Scientist: The target is protein impA from Acidithiobacillus: MALDSTTLAKVELTVMQPHPDAPKSALPLFLSKVTAGLPAQVDDTVHDYVDLNDYCLPHPESSFLLRVSGQSMLGAGIHDGDLLVVDRSSKPKSGQVVIAALDGEFTVKRLARQGQAVQLVAENPEYPSIKVRPDQMFMIWGVVTFVVHRL

The starting minibinder is: DKEIEELMEEVMEAADDGDYEELIEVLEKLLEKLKGNPKKYRILKLVIRMFKALGGFEKEDVEELIDELKKN

This is the structural model for those sequences.
């Protein structure tokens, strides 16, 4: 059973910004060896250290965080309550997941662009995709680059 | 509407100056003038909320907003 776009739950997006003075919290990322087919005798005493803020925010001054409400993007691995990292530093491209304003409401959808035609694709078969009409108010606010899903 | 067009010019001037407080003040004046146009009112209200949540703006976003408001 599919919901039409006029009955879709309004996605409530809570905007959060990275704290400008957050302390560094570099965590070890072990360079794992593939157990089969690789030489076993690499003495690798160097661990790659990753701060998740640095990893998720290559462009922190152009990035922000949103909390997702709704189920329309389950097929993209985005669940209700997830935290999204949104990057505004580059122009959105077809195939990317975007934050869009359509007729005054925010939504999270996959962008499909073909010439002048714009479609906002839901990643859930129970939700309709939206063809953006020229008379609608439409702005892409940013590109979703990471999802933080709490288990 | 001539008054709306003048406010849009003031919006672009505030954006060119990088003046966040002036930008918000003019955008809120523009919002009041757009109460008779629900589609434009809603998108402008949303954009104002986002600029406030981010504590700032990019000039390019203001340009895109103005382009959208001039449609229809």
């Amino acid at each position: 059973m599919a919901l039409d776009s006029t009955t879709l739950a309004k996605v409530e997006l809570t905007v959060m910004q990275p704290h400008p003075d957050a302390p560094k919290s570099a965590l070890p990322l072990f360079l794992s060896k593939v157990t089969a087919g690789l030489p076993a005798q690499v003495d690798d005493t160097v661990h790659d250290y990753v701060d998740l803020n640095d990893y998720c925010l290559p462009h922190p001054e152009s990035s922000f965080l949103l909390r997702v409400s709704g189920q329309s993007m389950l097929g993209a691995g985005i669940h209700d309550g997830d935290l999204l990292v949104v990057d505004r530093s580059s122009k959105p491209k077809s195939g990317q997941v975007v934050i869009a304003a359509l007729d005054g409401e925010f939504t999270v959808k996959r962008l499909a662009r073909q010439g002048q035609a714009v479609q906002l694709v839901a990643e859930n078969p129970e939700y309709p995709s939206i063809k953006v009409r020229p008379d609608q108010m439409f702005m892409i606010w940013g590109v979703v680059t990471f999802v933080v899903h709490r288990l | 509407d001539k008054e709306i067009e003048e406010l849009m010019e003031e919006v672009m001037e505030a954006a060119d100056d990088g003046d966040y407080e002036e930008l918000i003040e003019v955008l809120e004046k523009l919002l009041e003038k757009l109460k008779g146009n629900p589609k434009k009112y809603r998108i402008l209200k949303l954009v104002i909320r986002m600029f406030k949540a981010l504590g700032g703006f990019e000039k390019e976003d203001v340009e895109e907003l103005i382009d959208e408001l001039k449609k229809n």

Colleague: Every structure and effect we discuss comes from computer prediction rather than measurement.

Scientist: Take the binder substitutions Leu46→Asn, Leu54→Trp and Asn72→Phe. Leu46 rests on target Gly104, Glu105 and Phe106. Leu54 meets target Phe64 and hydrogen-bonds through its backbone to Gln17, while Asn72 grazes target Asp135. What happens?

Colleague: The mutant is predicted to diminish binding. Asn46 touches target Leu13 and Phe106, Trp54 leaves Phe64 for Glu61 and Ser62, and Phe72 lies along target Asp135 to Met137. Binder Arg42 also loses its hydrogen bond to target Asp103. Giving up leucine's nonpolar contacts may outweigh the additions.

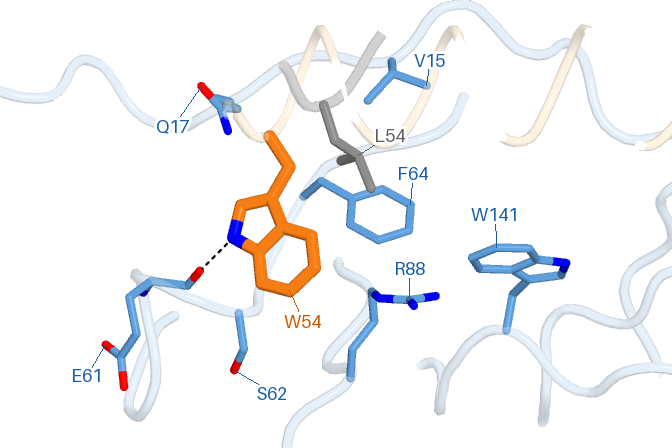
Leu54→Trp, with the old side chain gray, the new one orange, and target residues including Gln17, Ser62 and Phe64 blue. In every panel, a dashed line is a polar contact in that particular model; the text counts only contacts that most of the models share.

Scientist: What about Ala53→Arg, Leu54→Phe and Asn72→Gln? Ala53 sits against target Val15, and Leu54 against Phe64.

Colleague: Affinity is expected to fall. Phe54 touches target Val15 and Phe64 but loses the Gln17 bond, Arg53 only skims Val15 and its neighbors, and Gln72 has no lasting contact. Binder Phe51 leaves target Trp141, so the bulkier residues may disturb packing nearby.

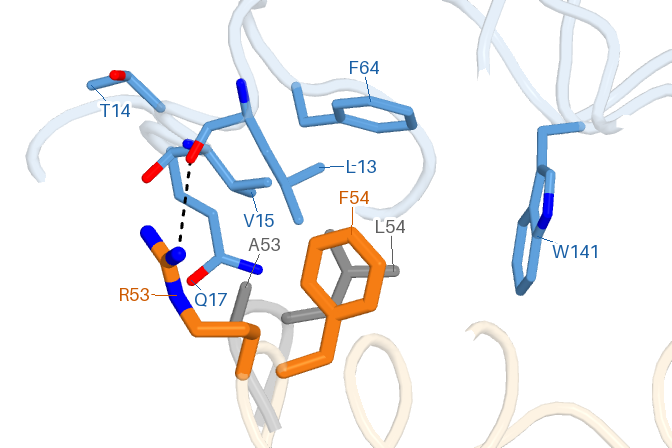
Leu54→Phe and Ala53→Arg, with target Val15, Gln17 and Phe64.

Scientist: And Lys40→Thr, Leu46→Val and Leu54→Val? Lys40 leans on target Met137, and the leucines cover Phe106 and Phe64.

Colleague: That is predicted to impair binding. The binder's placement is too uncertain to describe new contacts. Shortening three contacting side chains at once might leave too little to anchor it.

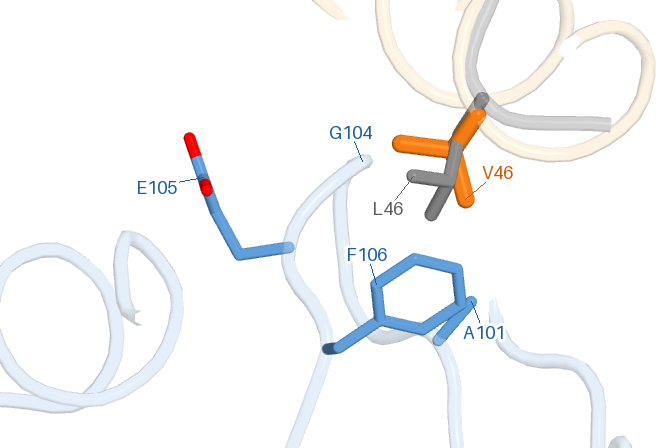
Leu46→Val, with target Gly104, Glu105 and Phe106.

Scientist: Suppose Leu46→Val comes with Ile43→Leu and Glu68→Gln. Ile43 touches target Met137 and Met139. Glu68 contacts target Phe138 and Met139 and hydrogen-bonds to the Phe138 backbone.

Colleague: Predicted binding is about the same, so the parent stays. Leu43 keeps only Met137, Val46 keeps Gly104 and Phe106, and Gln68 preserves glutamate's contacts. Valine seems tolerable at 46 in this company.

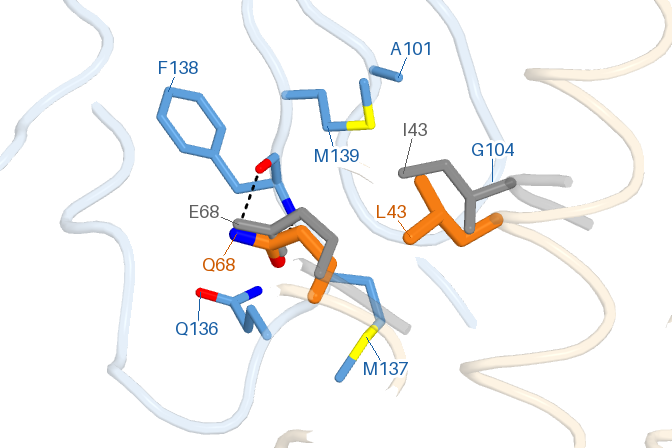
Glu68→Gln and Ile43→Leu, with target Met137, Phe138 and Met139.

Scientist: How about Glu68→Gln with Val47→Thr? Val47 lies against target Trp141.

Colleague: This pair is predicted to boost binding, and it becomes the parent. Thr47, similar in shape to valine, stays on Trp141. Gln68 keeps the Phe138 bond and adds Met137. A neutral amide may suit that nonpolar stretch better than a charge, though the earlier Gln68 mutant showed no gain, so the credit is uncertain.

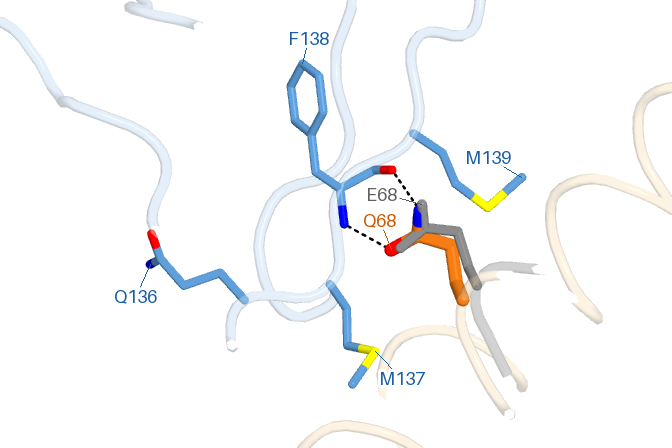
Glu68→Gln, with target Met137, Phe138 and Met139.

Scientist: Now Lys39→Arg, Ile43→Gln and Glu60→Ser? Lys39 touches target Asp103 and forms a salt bridge with Asp135, close to the positive Arg133. Ile43 contacts the two target methionines, and Glu60 has no steady partner.

Colleague: They are expected to enhance affinity, and all three carry forward. Arg39 bridges both aspartates and hydrogen-bonds to the Asp135 backbone. Gln43 keeps Met137 and bonds to the target's Gly104 backbone, while Ser60 stays free. Arginine's broad charged group and glutamine's amide plausibly fasten the binder to these loops.

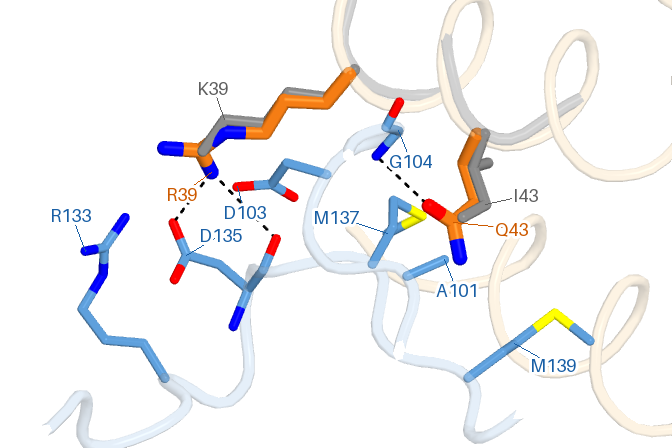
Ile43→Gln and Lys39→Arg, with target Asp103, Gly104, Asp135 and Met137.

Scientist: What of Arg49→Gln and Leu54→Tyr? Arg49 brushes target Leu13, and Leu54 still sits on Phe64.

Colleague: The prediction is diminished binding. Gln49 also just brushes Leu13. Tyr54 touches target Phe64 and Arg88 but lacks the Gln17 bond, and binder Met50 loses target Leu13. The larger ring may unsettle its neighbors.

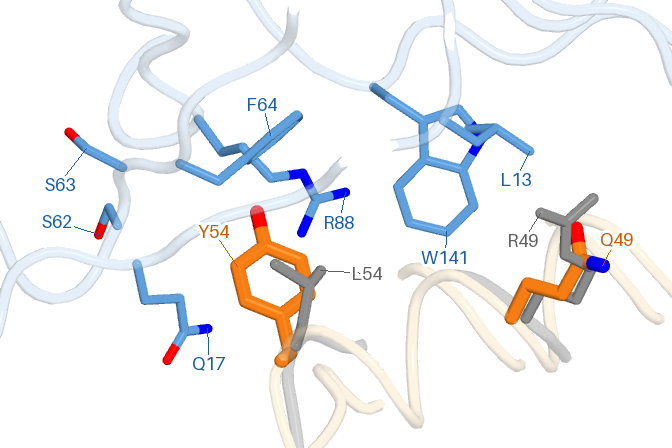
Leu54→Tyr and Arg49→Gln, with target Leu13, Phe64 and Arg88.

Scientist: Consider Leu46→Ala and Gln68→Trp. In this parent, Leu46 covers target Ala101, Gly104, Glu105 and Phe106, and Gln68 bonds to the Phe138 backbone.

Colleague: Together they are expected to reduce affinity. Ala46 reaches only Gly104 and Phe106, Trp68 retains only Met137, and binder Arg42 loses its bond to target Asp103. Less coverage and fewer hydrogen bonds probably both contribute.

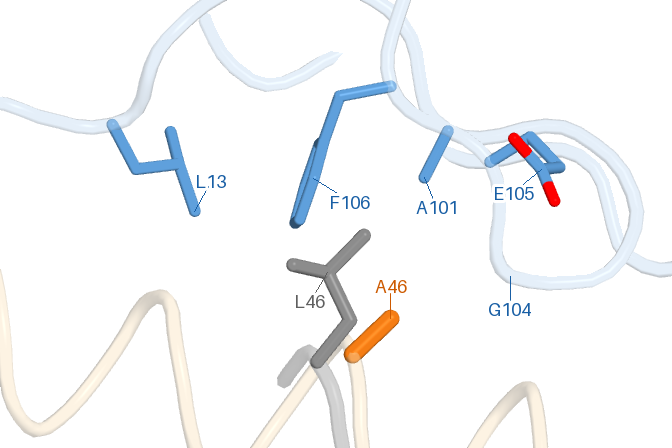
Leu46→Ala, with target Ala101, Gly104, Glu105 and Phe106.

Scientist: And Arg42→Val, Gln43→Asn and Arg49→Met? Arg42 and Gln43 bond to the target backbone at Asp103 and Gly104, while Arg49 is marginally near Leu13.

Colleague: Binding is predicted to be impaired. Val42 touches target Leu3 and Gly104, Asn43 keeps only Met137, and Met49 has no stable contact. Both backbone bonds vanish, presumably because valine's side chain cannot form one and asparagine is too short.

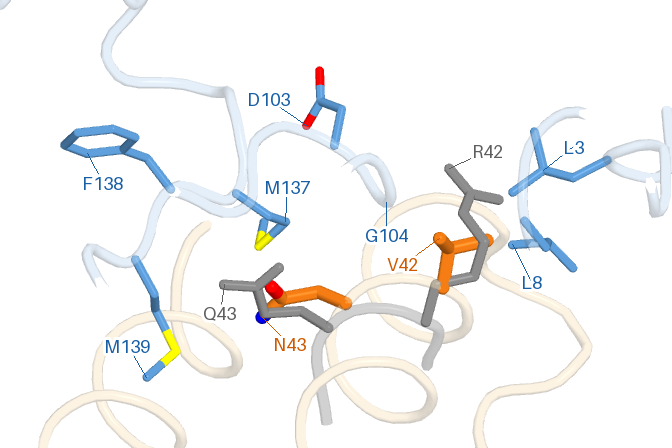
Gln43→Asn and Arg42→Val, with target Leu3, Asp103, Gly104 and Met137.

Scientist: What do Leu46→Tyr, Phe51→His and Leu65→Phe do? The original residues rest on target Phe106, Trp141 and Met139, respectively.

Colleague: They are predicted to diminish binding sharply. Tyr46 keeps Gly104 and Phe106 but loses Ala101 and Glu105, His51 stays on Trp141, and Phe65 adds Met137. Binder Arg42 even gains a salt bridge to target Glu105. Crowding or histidine's polarity might matter, but the contacts don't explain so large a drop.

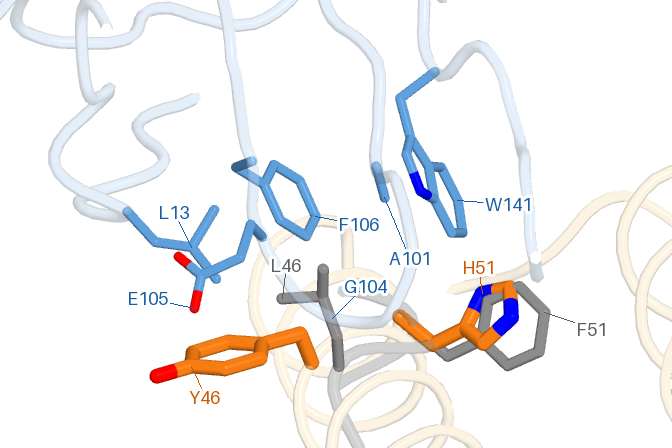
Leu46→Tyr and Phe51→His, with target Gly104, Phe106 and Trp141.

Scientist: Then Thr47→Met, Phe51→Ile and Asp61→Trp? Thr47 and Phe51 both meet target Trp141, and binder Asp61 makes a salt bridge with target Arg88.

Colleague: A large reduction in affinity is expected. Met47 stays on Trp141, but Ile51 loses its hold. Trp61 lies against Arg88 and Trp141 with no charge to offer. The missing aromatic contact at 51 and the broken salt bridge are both plausible causes.

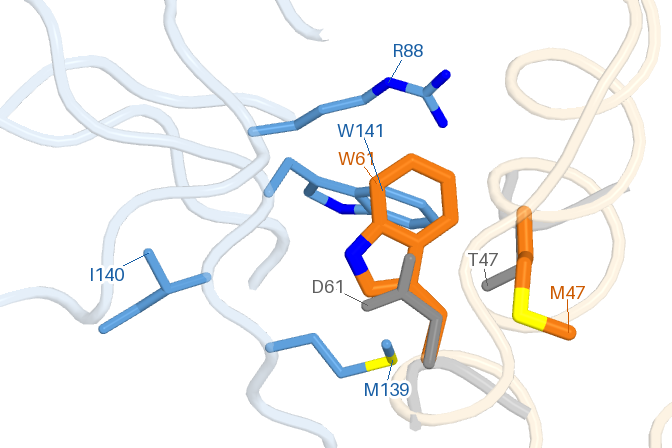
Asp61→Trp and Thr47→Met, with target Arg88 and Trp141.

Scientist: How do Arg39→Met, Met50→Phe and Asp61→Ser fare? Arg39 pairs with the two target aspartates and Asp61 with Arg88. Met50 nestles among target Leu13, Phe64, Phe106 and Trp141.

Colleague: That mutant is predicted to impair binding severely. Met39 merely touches Asp103 and Met137, Phe50 loses Leu13, and Ser61 hydrogen-bonds to Arg88 and contacts Trp141. Removing charge pairs at both ends of the interface is a likely cost, although Phe50 could share the blame.

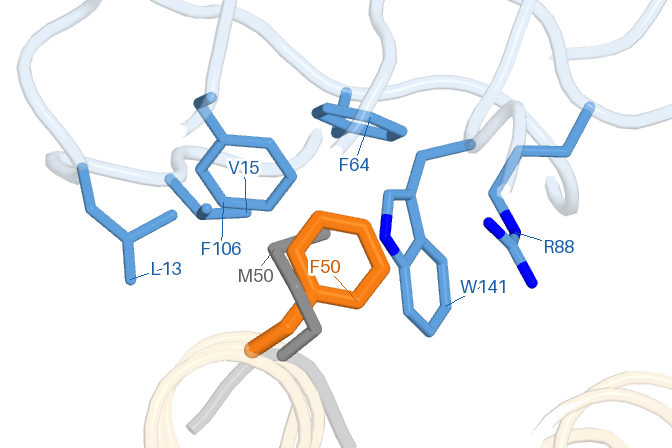
Met50→Phe, with target Leu13, Phe64, Phe106 and Trp141.

Scientist: What about Arg42→Met, Met50→Ile and Glu64→Asp? Arg42 bonds to target Asp103, Met50 fills that aromatic cluster, and binder Glu64 lies on target Met139.

Colleague: Expected affinity goes down. Met42 loses the bond, Ile50 keeps only Phe106 and Trp141, and Asp64 hardly reaches Met139. Branched isoleucine probably cannot span the cluster as flexible methionine does.

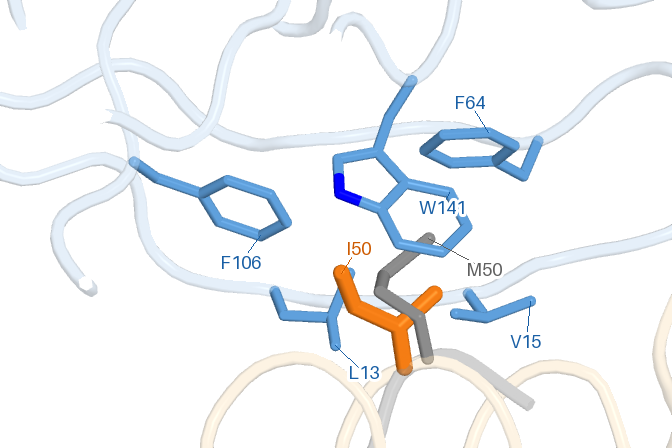
Met50→Ile, with target Leu13, Phe64, Phe106 and Trp141.

Scientist: Suppose we take Arg39→Tyr and Arg42→Ser. Both arginines engage target Asp103, and Arg39 also holds Asp135.

Colleague: The pair is predicted to diminish binding. Tyr39 rests on Asp103 without salt bridges, and Ser42 scarcely touches the loop. This acidic region appears to favor long, positive hydrogen-bond donors.

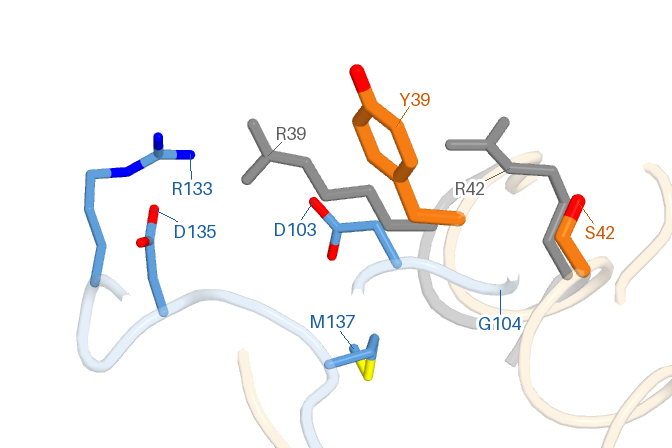
Arg39→Tyr and Arg42→Ser, with target Asp103, Gly104 and Asp135.

Scientist: And Gln43→Leu, Leu46→Tyr and Ala53→Ile? Gln43 bonds to target Gly104, Leu46 lies over Gly104 and Phe106, and Ala53 touches target Val15.

Colleague: They are expected to reduce affinity. The binder shifts, with Leu43 on target Met137 and Met139, Tyr46 on Leu13, Phe106 and Trp141, and Ile53 still on Val15. Gln43's bond is gone, Arg42's moves to Gly104, and binder Thr47 leaves Trp141. The added bulk may push the helix out of position.

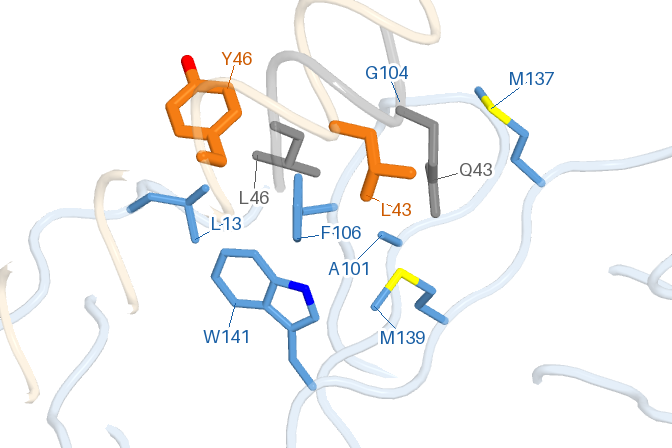
Gln43→Leu and Leu46→Tyr, with target Gly104, Phe106, Met137 and Trp141.

Scientist: What if Met50→Ile is paired with Leu54→Tyr? Both original residues touch target Phe64.

Colleague: The prediction is impaired binding. Tyr54 keeps Phe64 and the Gln17 bond, and adds hydrogen bonds to target Ser62 and Arg88. Ile50 again loses Leu13 and Phe64. The extra polar contacts apparently don't make up for poorer nonpolar packing.

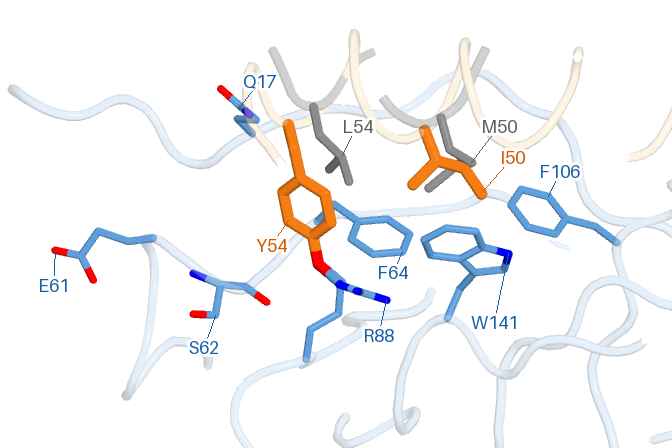
Leu54→Tyr and Met50→Ile, with target Gln17, Ser62, Phe64 and Arg88.

Scientist: Consider Asp1→Ser, Asn37→Glu and Glu58→Arg, all in binder loops. Only Glu58 touches the target, glancing off Arg88.

Colleague: This mutant is predicted to boost binding and becomes the parent. Ser1 and Glu37 make no steady contact, while Arg58 hydrogen-bonds to the Arg88 backbone. That bond may outweigh the closeness of two positive charges, though the other substitutions could help indirectly.

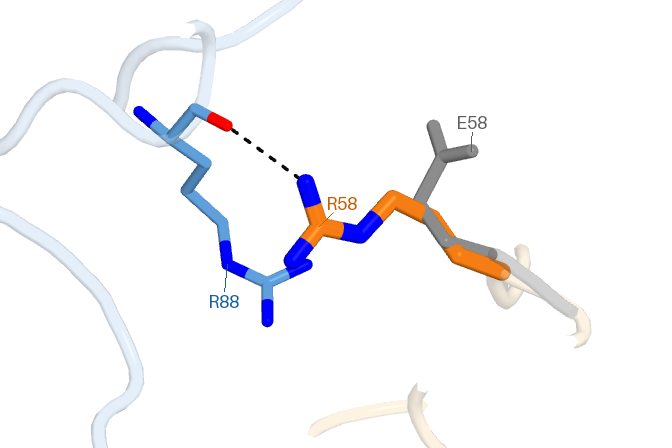
Glu58→Arg, with target Arg88.

Scientist: How about Gly56→Ser and Lys70→Arg? Neither original residue has a steady target contact.

Colleague: Affinity is expected to stay much the same, and the parent is kept. Neither new side chain engages the target, which probably explains it.

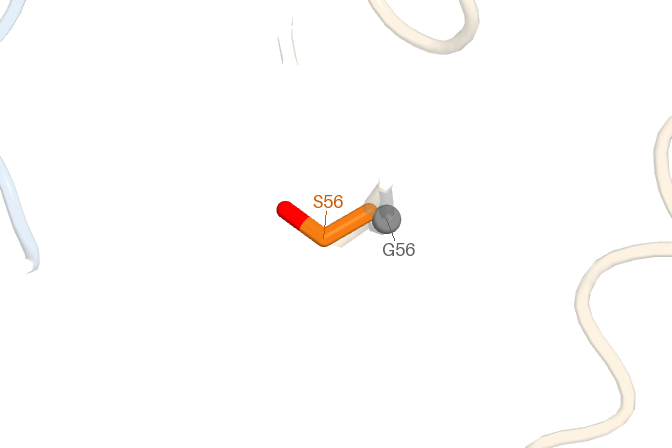
Gly56→Ser, with no target residue near enough to draw.

Scientist: And Lys70→Arg with Glu9→Asp and Asp17→Arg? Those two sit in the binder's first helix, also without target contacts.

Colleague: No appreciable change in binding is predicted, so none is carried forward. All three remain free of the target, and even a charge reversal seems tolerated there.

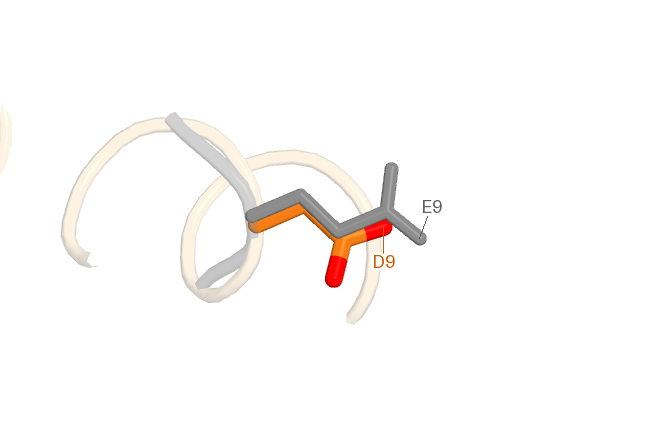
Glu9→Asp, with no target residue in range to be drawn.

Scientist: Which design comes out best overall?

Colleague: The one carrying Asp1→Ser, Asn37→Glu, Lys39→Arg, Ile43→Gln, Val47→Thr, Glu58→Arg, Glu60→Ser and Glu68→Gln. It is predicted to improve binding greatly over the start, with a confidently modelled interface: SKEIEELMEEVMEAADDGDYEELIEVLEKLLEKLKGEPRKYRQLKLTIRMFKALGGFRKSDVEELIDQLKKN

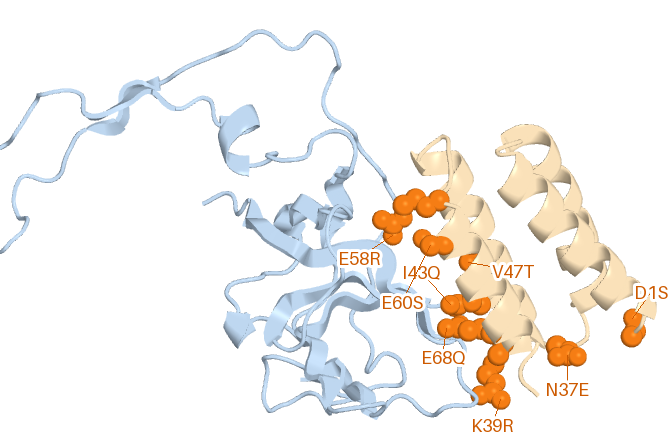
The final complex, with the target pale blue, the binder pale orange and side chains that differ from the start as orange spheres.

Scientist: So what does this target want from a binder?

Colleague: The predictions favor a nonpolar center with polar anchors around it, mostly on the binder's third and fourth helices. In the center, flexible Met50 spans target Leu13, Val15, Phe64, Phe106 and Trp141. Medium-sized Leu46 and Leu54 cover Phe106 and Phe64, compact Thr47 and aromatic Phe51 meet Trp141, and small Ala53 sits on Val15.

At the edges, they favor arginine at binder position 39 for target Asp103 and Asp135, and an acid at 61 for target Arg88. Long hydrogen-bond donors suit the target's exposed backbone: Arg42 for Asp103, Gln43 for Gly104, Arg58 for Arg88 and Gln68 for Phe138.

They argue against aromatic rings at 46 and 54, replacing Met50 or Phe51, and removing the salt bridges or backbone bonds. Since every mutant combines substitutions, these preferences are inferred from patterns, and no single substitution's effect is isolated.